# Side-chain swaps in a nanobody against sirohydrochlorin chelatase

The target is sirohydrochlorin chelatase from Tepidiphilus, possibly a single domain of the enzyme. The binder is a 121-residue nanobody.

Target sequence: MNTTPAVILFAHGARDPQWAEPVLAVAQQLRQSLPGAFVQPAFLEFLPPGLPEAVEVALARGHRRVVLVPVFIAVGGHLREDLPRLVDSVRAAHPDVSIEVLPALGATESVRRAMADTVLEWVVGGV

Starting nanobody: QVQLVESGGGLVQAGGSLRLSCAASGRTDSIIAVGWFRQAPGKEREFVAVVAWSGGATDYAHSVKGRFTISRDNAKNTVYLQMNSLKPEDTAVYYCAVALPGSRSGEYQYWGQGTQVTVSS

Predicted complex (target, then binder):
């Protein structure tokens, strides 16, 4: 059986829903590149859905393997403790699901390079 | 041990709207998610939409995204499917179903009897 993992883009959230627009844009681009893939934004605070709800929908769609991608520059502060605790609670509630937590996107060289390239374009703009 | 009753189906012209309801009763405290499915004559039953029972998370079939909205009323144990911009291709019997813990992922354990939606051109 060919099983594609569910992809959860996990971000902090904010009271202003427009904060989520970049995460939603990444999800849309992933769906275009991976037709039929389950891609779901989820948030730590303020915005729906939370991680438990996103996993519940992934399970209801037939996924048993979840890849969790932290959409953060870095994982520090209370998130260093809160994310593992949250993931463990979801694992306890759904022992048949496999959750793999990837490194934060900001920890990847390709993402940092894209950020630097963008800043460079602005600083030397018009050249 | 979960009973599901769909309502709200009917005949509507293309471009119109309908709102389906799925009332859940019985042992609802263990529901993970509620899904809507549909089956047209001669075709296999297909996924339409799903909502987490705790709320907030939804997913849709590509063919209905942007036109259909699934929602849950926590106070009434009722899940709705708002169907806008209906097309003749949406004609089908619509079923709601619930997913419970301990089942294989993608399996729904209890199903409603279905409600007919007919979209005329």

The site centres on a target helix running through E53, E56, V57, L59, A60 and R61, bordered by loop residues including F38, P49 and G62. Numbering is sequential along each chain rather than by an antibody scheme, and residues belong to the binder unless marked as the target's.

All structures and binding effects described here are computed, not measured. Each step makes one swap in the parent sequence, the best design up to that point.

## 1. S105P

S105 in CDR3 rests against target L59 and G62 and hydrogen-bonds to the latter's backbone. Computed binding for S105P is tighter, and the swap is kept. Proline gives up the hydrogen bond but extends the contact to target H63 and R64. Broader packing and a stiffer loop probably outweigh the loss.

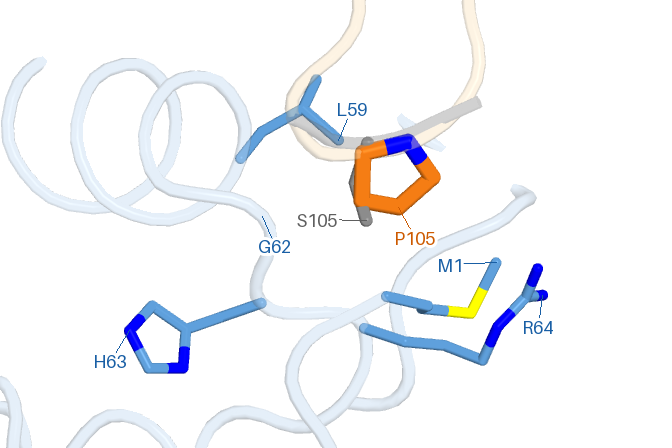
S105P near target L59, G62, H63 and R64, with the old side chain gray, the new one orange and target residues blue. In every panel, a dashed line is a polar contact in that particular model; the description keeps to bonds found in a majority of the models.

## 2. G106R

G106 in CDR3 forms a backbone-to-backbone hydrogen bond with target L59. G106R amounts to a large downgrade in predicted binding and is dropped. No reliable bound arrangement emerges. The two backbones may approach too closely to admit a long side chain.

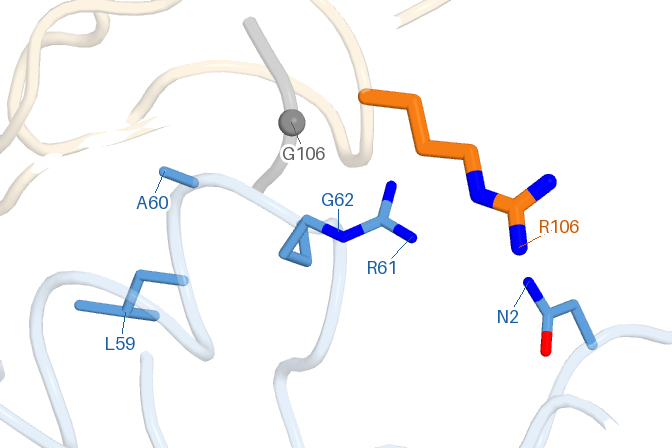
G106R near target L59, A60, R61 and G62.

## 3. A57L

A57 in CDR2 touches target P49, E53 and V57. The binder bearing A57L is predicted to engage the target more tightly than the parent sequence, and replaces it. Leucine adds target Q40 and A54, apparently filling space that alanine leaves open. The backbones of G55, G56 and L57 now hydrogen-bond to target E53, while S54 loses its bond to that residue.

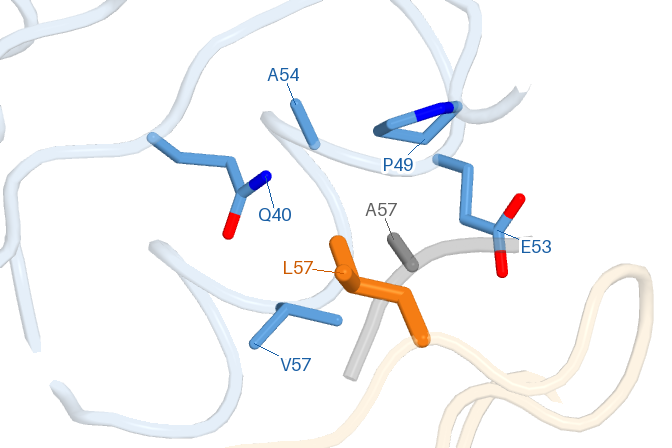
A57L with target Q40, P49, E53, A54 and V57.

## 4. G106W

G106W places an indole ring on the glycine that bonds to the backbone of target L59. The prediction flags a large affinity loss, so glycine stays. The complex cannot be modelled with confidence. Since arginine fares similarly, bulk or lost backbone freedom is a likelier cause than charge.

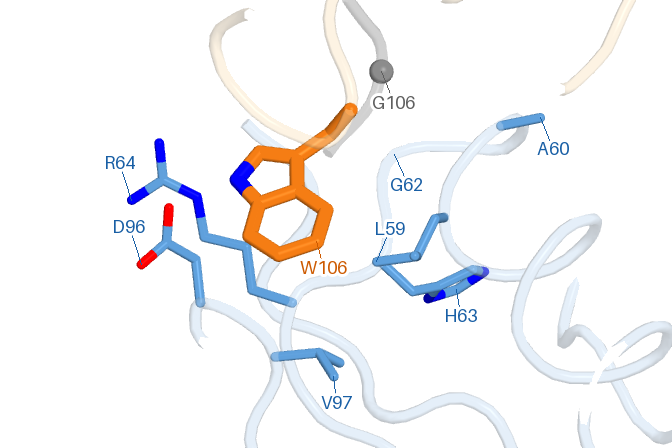
G106W near target L59, A60, G62 and H63.

## 5. D59E

D59 in CDR2 lies against target F38 and forms a salt bridge with target R61. For D59E, the computation gives weaker binding, and aspartate is retained. Glutamate touches both residues, but the salt bridge disappears, as does the contact between V50 and target R61. The extra methylene probably carries the charge out of position.

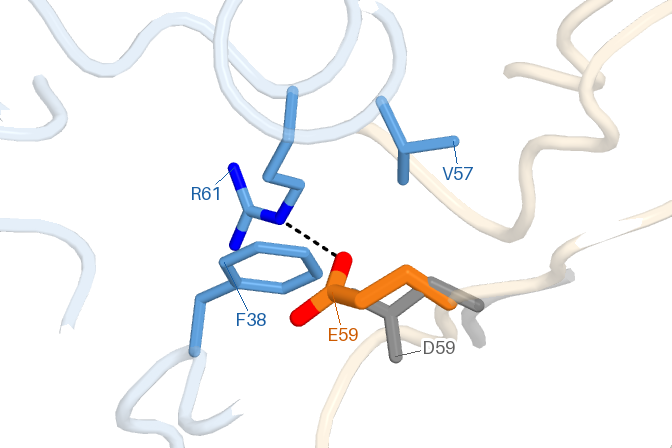
D59E with target F38, V57 and R61.

## 6. A52Y

A52 in CDR2 sits against target E53. A52Y registers as a severe downgrade in modelled binding and is discarded. The variant finds no dependable placement, which suggests that a space suited to a methyl group cannot take an aromatic ring.

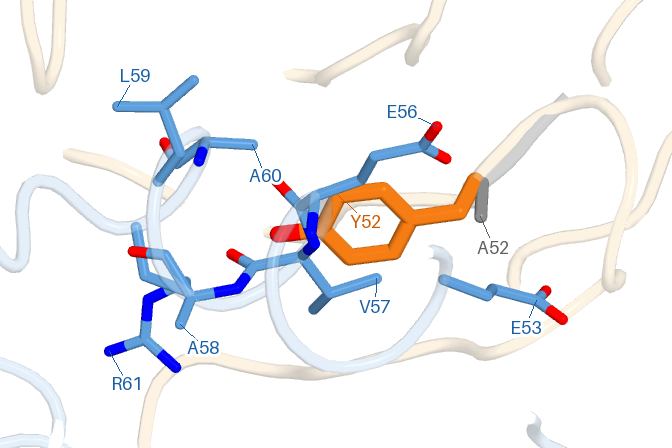
A52Y overlaid on the parent's pose, near target E53, E56 and V57.

## 7. I32P

I32 in CDR1 contacts target E56. With I32P, the binder is expected to hold the target less tightly than the parent sequence does, so isoleucine remains. Proline touches the same residue, and the contacts leave the decline unexplained.

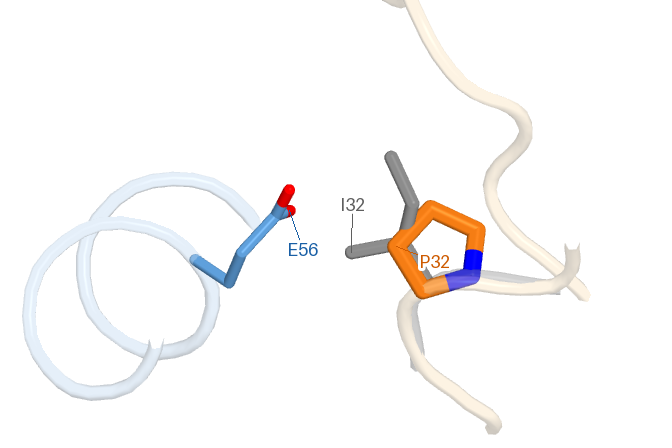
I32P beside target E56.

## 8. V50Y

V50 in CDR2 leans on target R61. V50Y is flagged for a steep fall in predicted affinity and is not adopted. Its binding geometry is unresolved. Tyrosine may crowd target R61, which already has F47 and D59 around it.

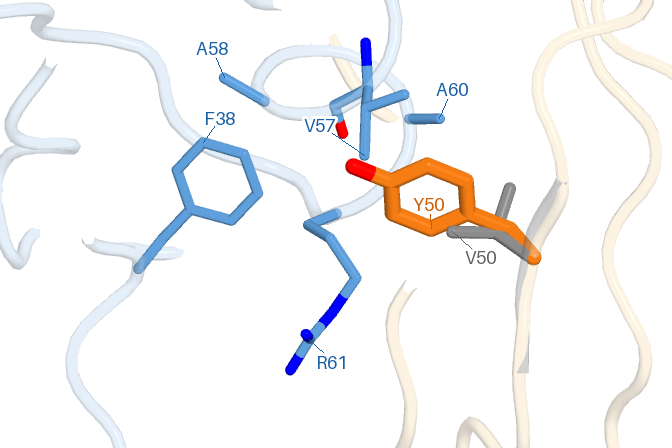
V50Y overlaid on the parent's pose, near target F38, V57 and R61.

## 9. G106R

G106R is now tested with L57 present, at the glycine still bonded to target L59. Computed binding is far weaker, and the parent sequence stands. Again no convincing complex forms, so the improved CDR2 packing apparently cannot offset a bulky residue here.

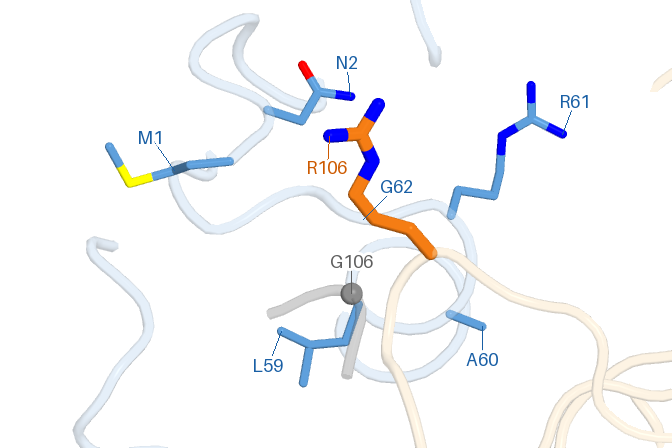
G106R with target M1, N2 and L59 through G62.

## 10. S54D

S54 in CDR2 only grazes target E53 and E56. S54D counts as a downgrade to predicted binding and is set aside. Aspartate makes no lasting target contact, and G55 loses its hydrogen bond to target E53. A carboxylate held so near the backbone may disturb the loop, though the contacts do not establish this.

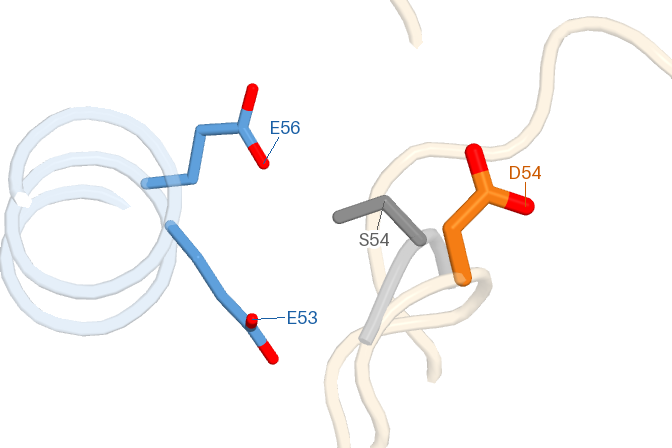
S54D near target E53 and E56.

## 11. P105S

P105S restores serine where proline meets target L59, G62, H63 and R64. This binder is predicted to engage less tightly than the parent sequence, so proline stays. Serine touches target L59 and G62 and hydrogen-bonds to target D96 and the backbone of target H63. These bonds seem worth less than proline's packing and rigidity, perhaps because water competes for them.

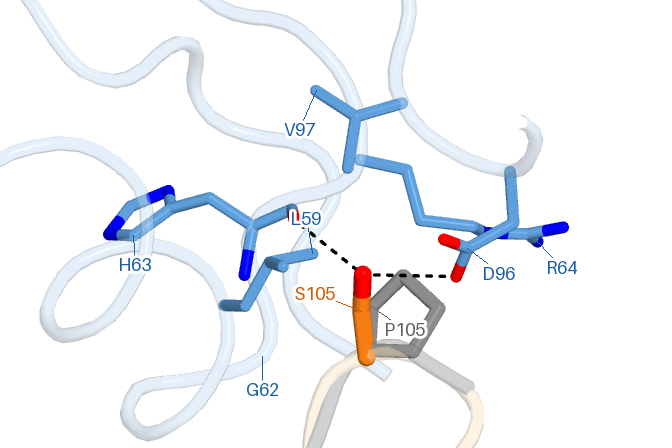
P105S with target L59, G62, H63, R64 and D96.

## 12. D59Y

D59Y replaces the aspartate that touches target F38 and pairs with target R61. The model flags a major affinity loss, and the swap is rejected. No trustworthy structure results. Tyrosine cannot form the salt bridge and is probably too large for this position.

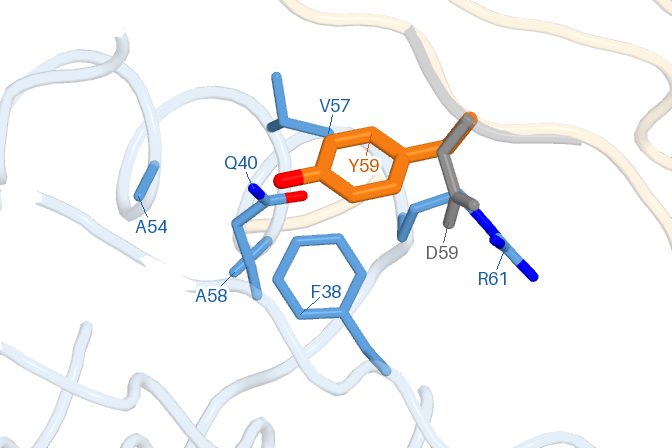
D59Y overlaid on the parent's pose, near target F38, V57 and R61.

## 13. A99V

A99 in CDR3 has no persistent contact with the target. The computation gives tighter binding for A99V, which joins the parent sequence. Valine reaches target A60, and its added methyl groups plausibly close a small hydrophobic gap.

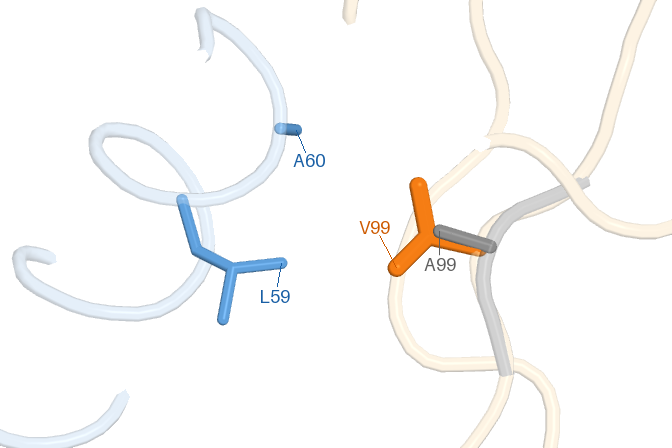
A99V near target L59 and A60.

## 14. G56S

G56 in CDR2 hydrogen-bonds through its backbone to target E53. G56S represents a large predicted downgrade and is dropped. Serine merely brushes target P48, P49 and E53. The backbone bonds from positions 55 to 57 to target E53 vanish, along with L57's packing against it. The loop probably needs a conformation that glycine adopts most easily.

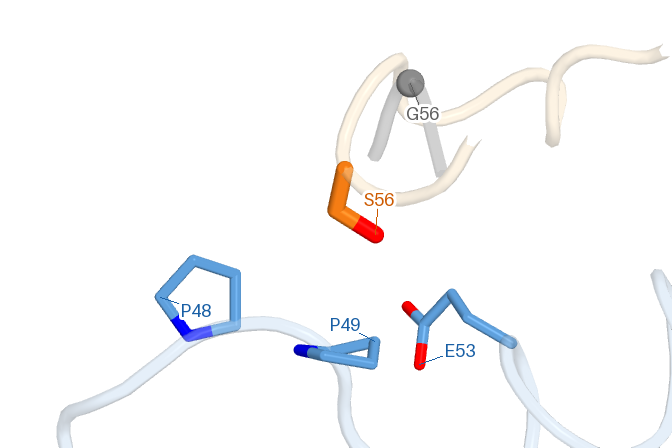
G56S with target P48, P49 and E53.

## 15. P105W

In the current parent sequence, P105 contacts target G62, H63, R64 and D96. The P105W binder is modelled as engaging far less tightly, and proline is retained. Tryptophan keeps those neighbours and adds target M1, so the contacts alone do not explain the result. Losing proline's constraint on the loop may be responsible.

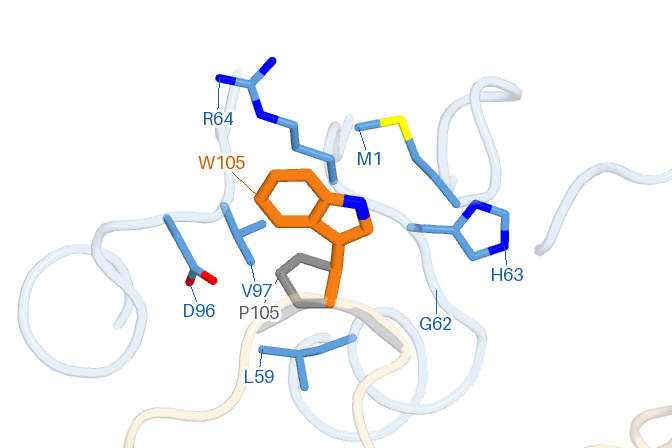
P105W with target M1, G62, H63, R64 and D96.

## 16. S54E

S54E alters the serine at the fringe of target E53 and E56. The prediction marks affinity as about unchanged, and the swap is not carried forward. Glutamate has no stable target contact, and G55 loses its bond to target E53. S54D shares both that loss and the negative charge, so neither alone accounts for its poorer result.

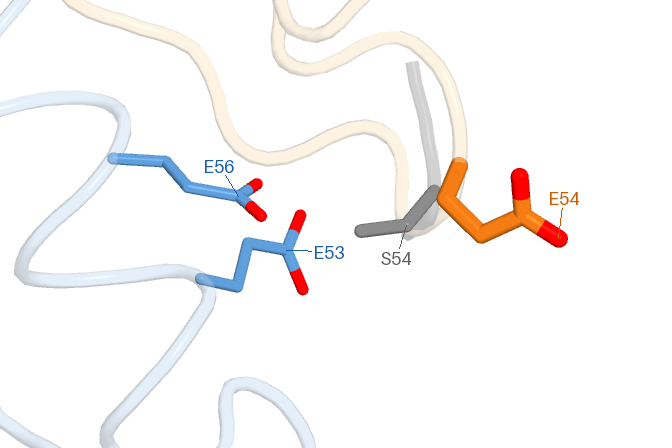
S54E near target E53 and E56.

## 17. G56V

G56V adds a branched side chain to the glycine whose backbone bonds to target E53. Computed binding is weaker, so glycine remains. Valine preserves its own backbone bond, but that of G55 is lost, again suggesting a distorted loop. Size does not explain why valine costs less than serine.

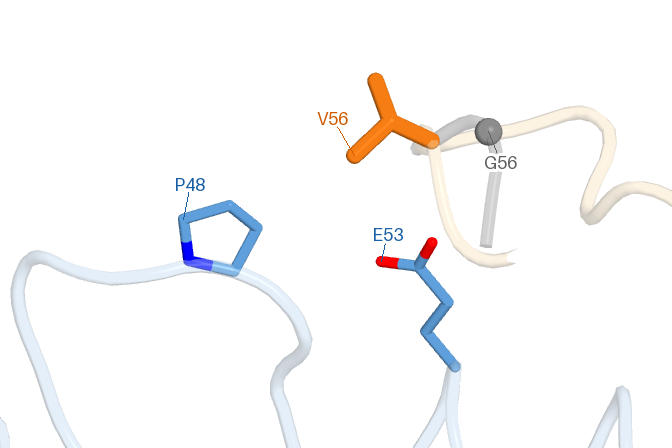
G56V with target P48 and E53.

## 18. Y108M

Y108 in CDR3 lies against target A60 and hydrogen-bonds to its backbone. Y108M is a sharp downgrade in predicted binding and is discarded. The binder cannot be reliably positioned. Methionine lacks both the ring and the hydroxyl, and either loss could matter.

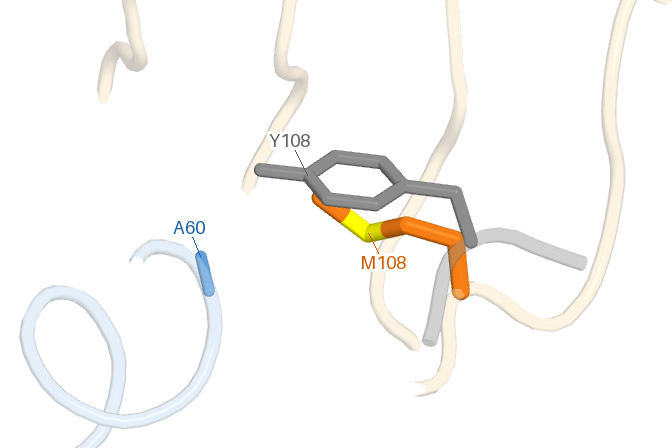
Y108M beside target A60.

## The final design and what the target favors

The best design carries A57L+A99V+S105P. It is predicted to bind far better than the starting nanobody, and its interface is modelled with confidence.

Final sequence: QVQLVESGGGLVQAGGSLRLSCAASGRTDSIIAVGWFRQAPGKEREFVAVVAWSGGLTDYAHSVKGRFTISRDNAKNTVYLQMNSLKPEDTAVYYCAVVLPGSRPGEYQYWGQGTQVTVSS

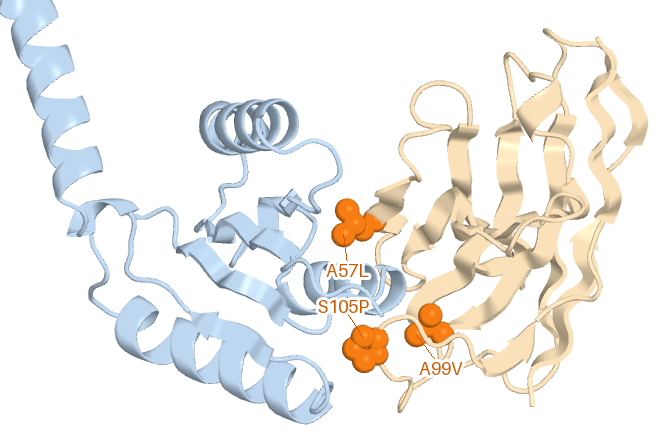
The final complex, with the target pale blue, the binder pale orange and side chains that differ from the start as orange spheres.

The predictions favor modest nonpolar additions where there is room: leucine at 57 against target P49 and V57, valine at 99 against target A60, and proline at 105 against the target loop from G62 to R64.

They also favor preserving the polar contacts along the target helix. Target E53 takes backbone hydrogen bonds from G55, G56 and L57, best supported by glycine at 56. Target R61 pairs with the short acid D59 and is flanked by F47 and V50. The backbones of target L59 and A60 bond to G106 and Y108, respectively. Isoleucine is preferred to proline at 32, and acids at 54 offer no gain.

The main swaps to avoid are bulky replacements at 50, 52, 59, 105 and 106, side chains at 56, and removal of the tyrosine at 108. Even lengthening the acid at 59 weakens predicted binding, which suggests that a charge must be well placed as well as complementary.